The target is a bacterial tetratricopeptide repeat protein: MKEGDSAFEKDFFNSALKHYEYAEDLIPNPHTDWEIALHVYVALGDCYFNLENYESANYCYNRALLCPDGIGCGYVWLGLGESLYELNRLEEAKDALMRAYILEGEDIFEDEKYFDIIKEVI

The starting binder is an antibody Fv: VH: QVELVQSGAEVKKPGESLKISCKGSGYTFTSYAIGWVRQAPGKGLEWMGEIGPFMNFTQYSPSFQGQVTISADKSISTAYLQWSSLKASDTAMYYCARGGYILTYLDYWGQGTLVTVSS VL: DIALTQPASVSGSPGQSITISCTGTSSDILDGILASWYQQHPGKAPKLMIYEASKRPSGVSNRFSGSKSGNTASLTISGLQAEDEADYYCSSISTSLRGIVFGGGTKLTVL

The site is mostly helical. Heavy-chain CDR-H2 covers a patch around target Tyr48 and Tyr59, while CDR-H3 reaches target Asn62 and Leu84. The light chain meets target Leu66 and Ile71, along with the charged Asp95 and Arg99. Numbering runs sequentially along each chain. All structures and outcomes here are computed rather than measured, with each substitution judged by how a structure prediction model rates the interface.

## Heavy-chain Phe57 to Tyr

The starting design is the first baseline, and its heavy-chain Phe57 rests against target Glu24, Tyr41, Leu44, Tyr48, Tyr59 and Cys60. With Tyr there, the modelled interaction gets weaker. No reliable pose emerges, but the added hydroxyl may be hard to fit into this largely hydrophobic patch.

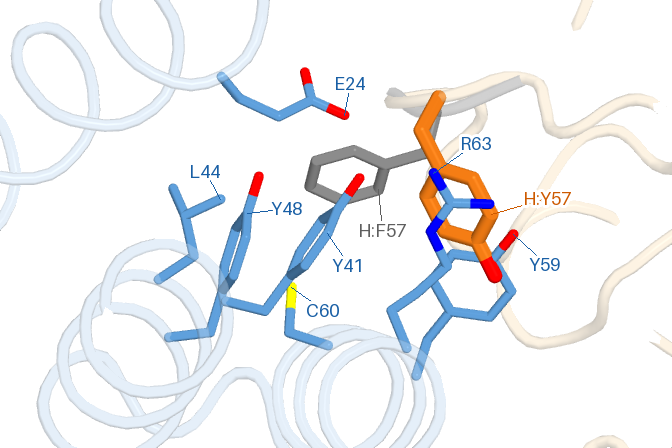
Heavy-chain Phe57 (gray) to Tyr (orange), overlaid on the baseline pose, with target residues including Tyr41, Tyr48 and Tyr59 in blue. These views use one predicted model apiece and draw its polar contacts as dashes; the text goes by what most predictions agree on, which may be fewer bonds.

## Heavy-chain Tyr101 to Trp

Heavy-chain Tyr101 in CDR-H3 touches target Leu84, Leu87 and Arg89, and its backbone hydrogen-bonds to target Asn62. Substituting Trp is expected to reduce affinity. The variant cannot be placed confidently, so crowding by the larger ring is only a possible cause.

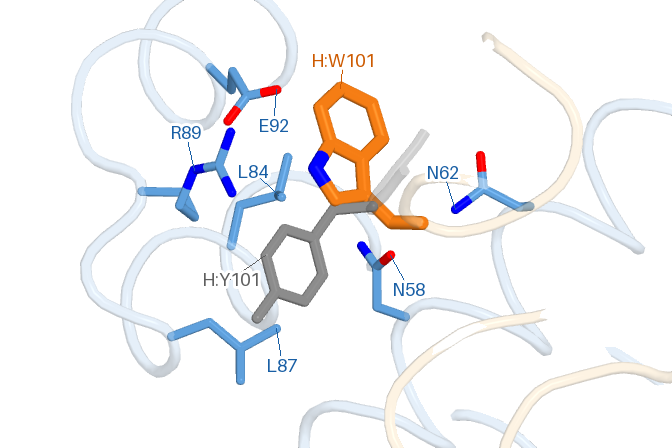
Heavy-chain Tyr101 to Trp, overlaid on the baseline pose near target Asn62, Leu84 and Arg89.

## Heavy-chain Leu103 to Asp

In the same loop, heavy-chain Leu103 lies against target Tyr59 and Asn62, with another backbone hydrogen bond to Asn62. Asp weakens the modelled interaction and leaves the pose uncertain. It probably gives up hydrophobic contact while partly burying a charge.

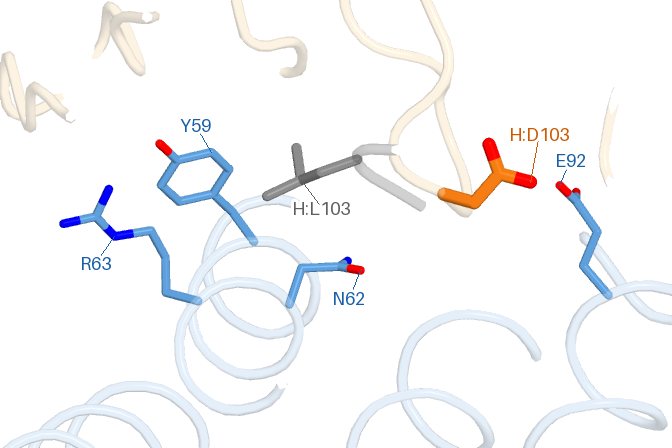
Heavy-chain Leu103 to Asp, overlaid on the baseline pose near target Tyr59 and Asn62.

## Heavy-chain Tyr101 to Leu

This variant puts Leu in place of the heavy-chain Tyr101 ring that meets target Leu84, Leu87 and Arg89. Predicted affinity drops, and there is no dependable pose to inspect. Since Trp also loses, the position may need tyrosine's particular shape or its hydroxyl.

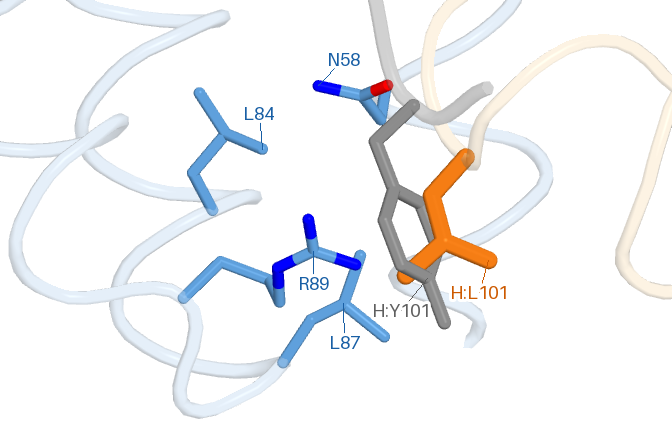
Heavy-chain Tyr101 to Leu, overlaid on the baseline pose near target Leu84, Leu87 and Arg89.

## Light-chain Gly99 to Phe

Light-chain Gly99 in CDR-L3 only grazes target Leu66. With Phe, the modelled interaction gets stronger, and this variant becomes the baseline.

The new ring makes no consistent target contact, but the pose shifts. Heavy-chain Ser31 and Tyr32 engage target Arg89, heavy-chain Tyr101 leaves target Leu87 and Arg89, and heavy-chain Phe57 trades target Glu24 for Ser56. The benefit looks indirect, perhaps because replacing a flexible glycine restrains the loop.

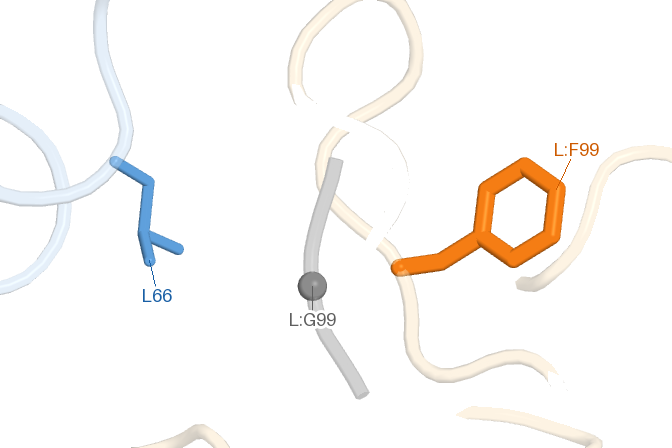
Light-chain Gly99 to Phe, shown with target Leu66.

## Heavy-chain Met55 to Ile

Heavy-chain Met55 in CDR-H2 has no stable contact with the target. Changing it to Ile is expected to reduce affinity sharply, and the pose becomes unreliable. Lost contacts don't explain this, though a beta-branched side chain may fit poorly among the loop's current residues.

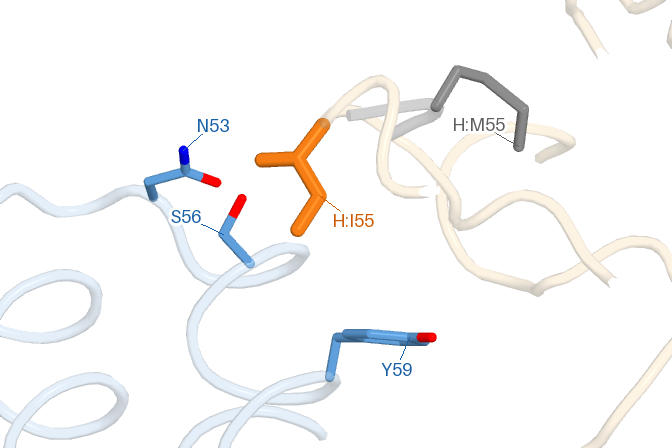
Heavy-chain Met55 to Ile, overlaid on the baseline pose near target Asn53, Ser56 and Tyr59.

## Heavy-chain Ile102 to Leu

In this baseline, heavy-chain Ile102 of CDR-H3 nestles against target Leu65 and Trp77. Its isomer Leu makes the modelled interaction much weaker, with no convincing pose. Size and hydrophobicity hardly change, so where the side chain branches likely matters for packing or loop shape.

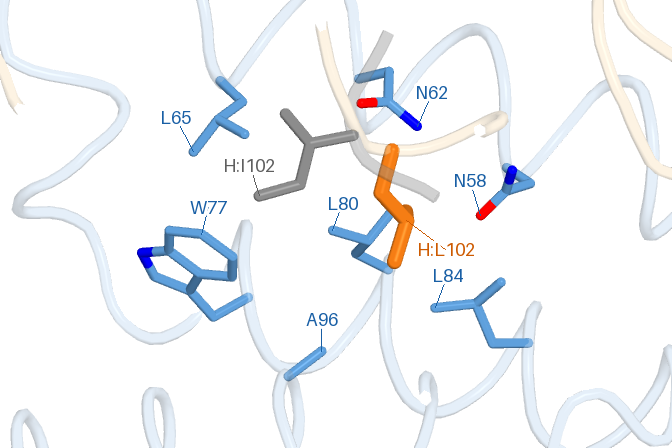
Heavy-chain Ile102 to Leu, overlaid on the baseline pose near target Leu65, Trp77 and Leu80.

## Heavy-chain Phe57 to Met

Heavy-chain Phe57 now contacts target Tyr48, Ser56 and Tyr59. Met is expected to enhance affinity greatly, and it joins light-chain Phe99 in the baseline.

Met lies against target Tyr48, Tyr59 and Cys60. Target Arg63 gains a salt bridge to heavy-chain Glu50 and a hydrogen bond to the light-chain Arg98 backbone, while losing one to heavy-chain Gln59. Heavy-chain Leu103 adds target Leu66, and heavy-chain Tyr101 loses target Leu80. A slim, flexible side chain plausibly lets the interface settle better than either aromatic ring does.

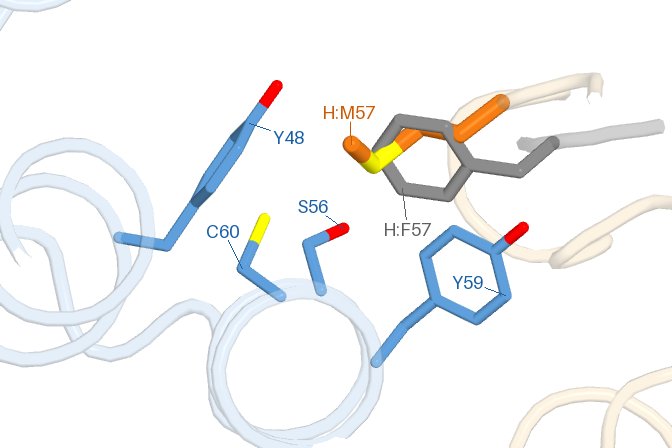
Heavy-chain Phe57 to Met, with target Tyr48, Ser56, Tyr59 and Cys60.

## Light-chain Glu52 to Leu

Light-chain Glu52 in CDR-L2 forms a salt bridge with target Arg99. When Leu replaces it, the modelled interaction gets weaker. Leu merely brushes target Asp95, and some contacts rearrange elsewhere. Losing the charge pair with little packing in return is the simplest explanation.

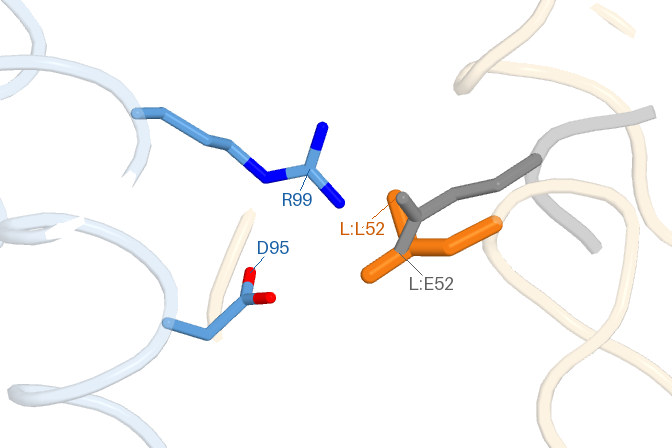
Light-chain Glu52 to Leu, with target Asp95 and Arg99.

## Light-chain Arg98 to Phe

Light-chain Arg98 in CDR-L3 leans on target Leu66 and Cys67. Its backbone hydrogen-bonds to target Arg63, although the two positive charges sit close together. Phe brings a large fall in predicted affinity and no trustworthy pose. Arginine's flexible reach and polar tip may be worth more than relief from that repulsion.

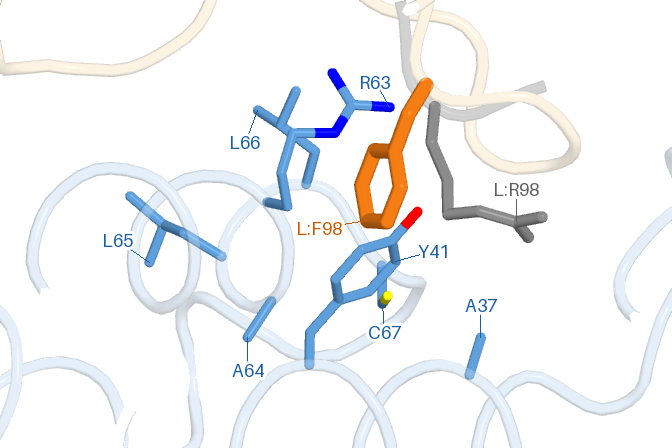
Light-chain Arg98 to Phe, overlaid on the baseline pose near target Arg63, Leu66 and Cys67.

## Heavy-chain Met55 to Ile alongside Met57

With heavy-chain Met57 in place, heavy-chain Met55 lightly touches target Tyr48, Asn53 and Ser56. Ile here strengthens the modelled interaction and is carried into the baseline.

Ile packs against target Tyr48, Ser56 and Tyr59, and heavy-chain Gln59 regains its hydrogen bond to target Arg63. Heavy-chain Glu50 and Met57 lose packing with target Tyr59 and Cys60, respectively. Only position 57 differs from the earlier Ile variant, which suggests that removing the Phe ring makes room for the branched side chain.

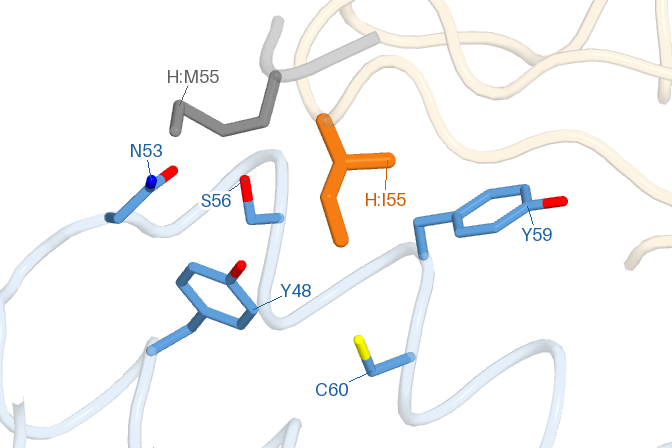
Heavy-chain Met55 to Ile, with target Tyr48, Ser56 and Tyr59.

## Light-chain Leu34 to Phe

Light-chain Leu34 in CDR-L1 sits against target Ile71. Phe leaves the modelled interaction essentially unchanged, so Leu stays. The ring keeps the same partner, and heavy-chain Glu50 regains packing with target Tyr59. Either hydrophobic side chain seems sufficient here.

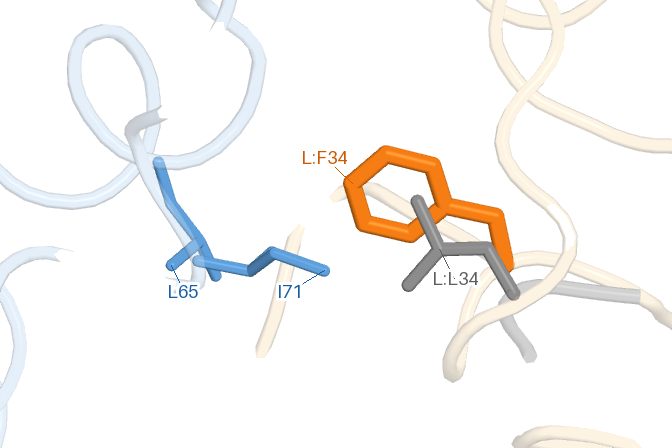
Light-chain Leu34 to Phe, with target Leu65 and Ile71.

## Light-chain Leu97 to Val

Light-chain Leu97 in CDR-L3 has no regular partner on the target. Val is expected to make little difference to affinity and is not kept. It skims target Pro30, His31 and Trp34, and added packing elsewhere brings no net benefit. The position is probably peripheral.

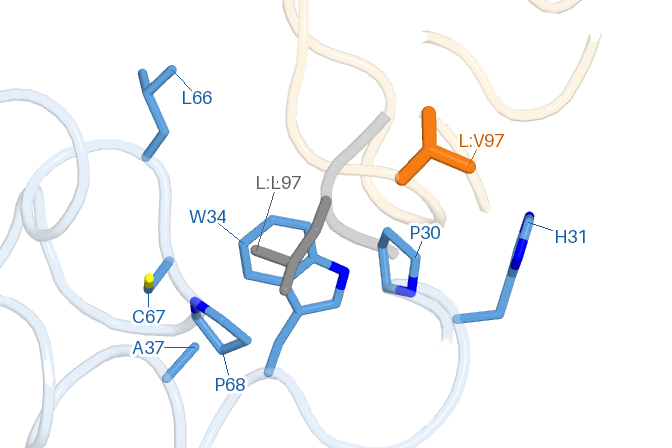
Light-chain Leu97 to Val, with target Pro30, His31 and Trp34.

## Heavy-chain Gly52 to Ala

Heavy-chain Gly52 in CDR-H2 makes only glancing contact with target Tyr59. With Ala, the modelled interaction weakens. The new methyl group presses on that tyrosine, while heavy-chain Ile55 loses target Tyr48. Even this small addition may nudge the loop out of place.

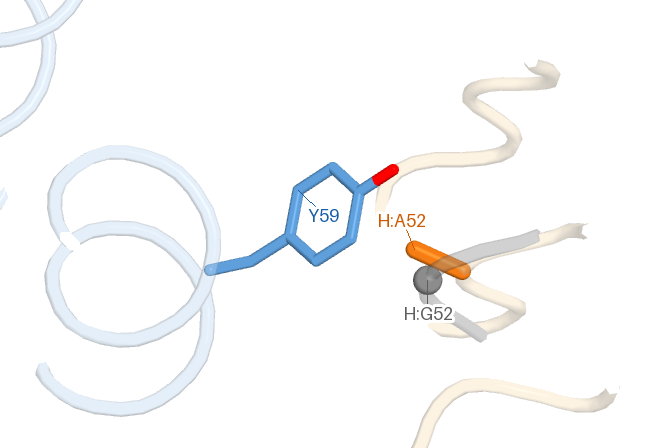
Heavy-chain Gly52 to Ala, with target Tyr59.

## Light-chain Phe99 to Asp

Light-chain Phe99 still lacks a consistent target contact. Predicted affinity holds about level with Asp, and the baseline keeps Phe. Asp just reaches target Arg63, while light-chain Thr95 and Arg98 pick up target Cys67 and Ala37, respectively. That such different residues perform alike supports the idea that the earlier gain comes from replacing glycine.

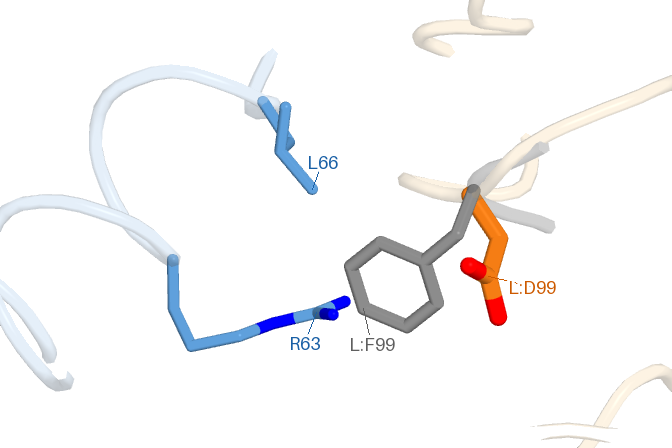
Light-chain Phe99 to Asp, with target Arg63 and Leu66.

## Heavy-chain Gly52 to Gln

Here the longer, polar Gln replaces heavy-chain Gly52 at the edge of target Tyr59. The modelled interaction gets far weaker, and no pose is well supported. Taken with Ala, this suggests there is little space for a side chain.

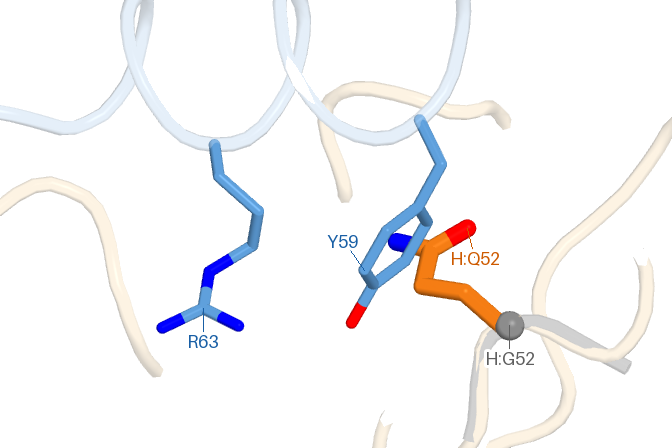
Heavy-chain Gly52 to Gln, overlaid on the baseline pose near target Tyr59 and Arg63.

## The final design and what the predictions favor

The best design combines light-chain Gly99 to Phe with heavy-chain Phe57 to Met and Met55 to Ile. Its interface is confidently predicted, and its modelled interaction is far stronger than the starting design's.

Its sequence is: VH: QVELVQSGAEVKKPGESLKISCKGSGYTFTSYAIGWVRQAPGKGLEWMGEIGPFINMTQYSPSFQGQVTISADKSISTAYLQWSSLKASDTAMYYCARGGYILTYLDYWGQGTLVTVSS VL: DIALTQPASVSGSPGQSITISCTGTSSDILDGILASWYQQHPGKAPKLMIYEASKRPSGVSNRFSGSKSGNTASLTISGLQAEDEADYYCSSISTSLRFIVFGGGTKLTVL

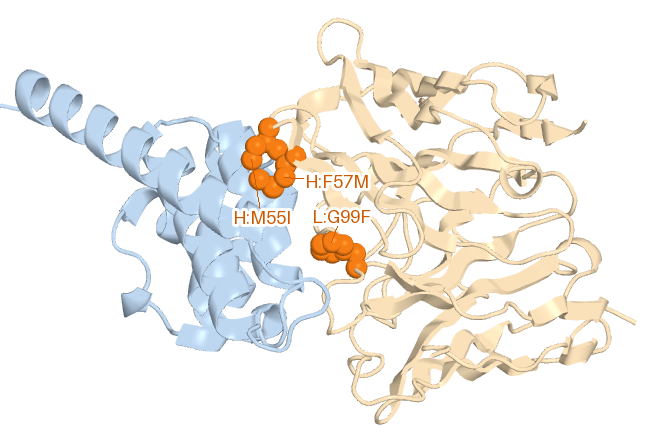
The final complex, with the target pale blue, the binder pale orange and the substituted side chains as orange spheres.

The predictions favor closely fitted hydrophobic packing around target Tyr48 and Tyr59. On the heavy chain, that means flexible Met rather than an aromatic at 57, Ile at 55 once Met57 is present, and Gly at 52. They also favor retaining heavy-chain Tyr101 by target Leu84, Glu92 and Asp95, heavy-chain Ile102 against target Leu65 and Trp77, and heavy-chain Leu103 against target Tyr59 and Leu66. The backbone of that loop hydrogen-bonds to target Asn62.

On the light chain, the preferred residues are an acidic Glu52 to pair with target Arg99, Arg rather than Phe at 98, and a non-glycine residue such as Phe or Asp at 99. Light-chain positions 34 and 97 tolerate the hydrophobic swaps tried.

The predictions argue against added bulk or buried charge next to target Tyr59, and against trading the target Arg99 salt bridge for a hydrophobic residue. They also advise caution with conservative-looking substitutions, since even an isomer can be costly and a neighboring residue can reverse an outcome.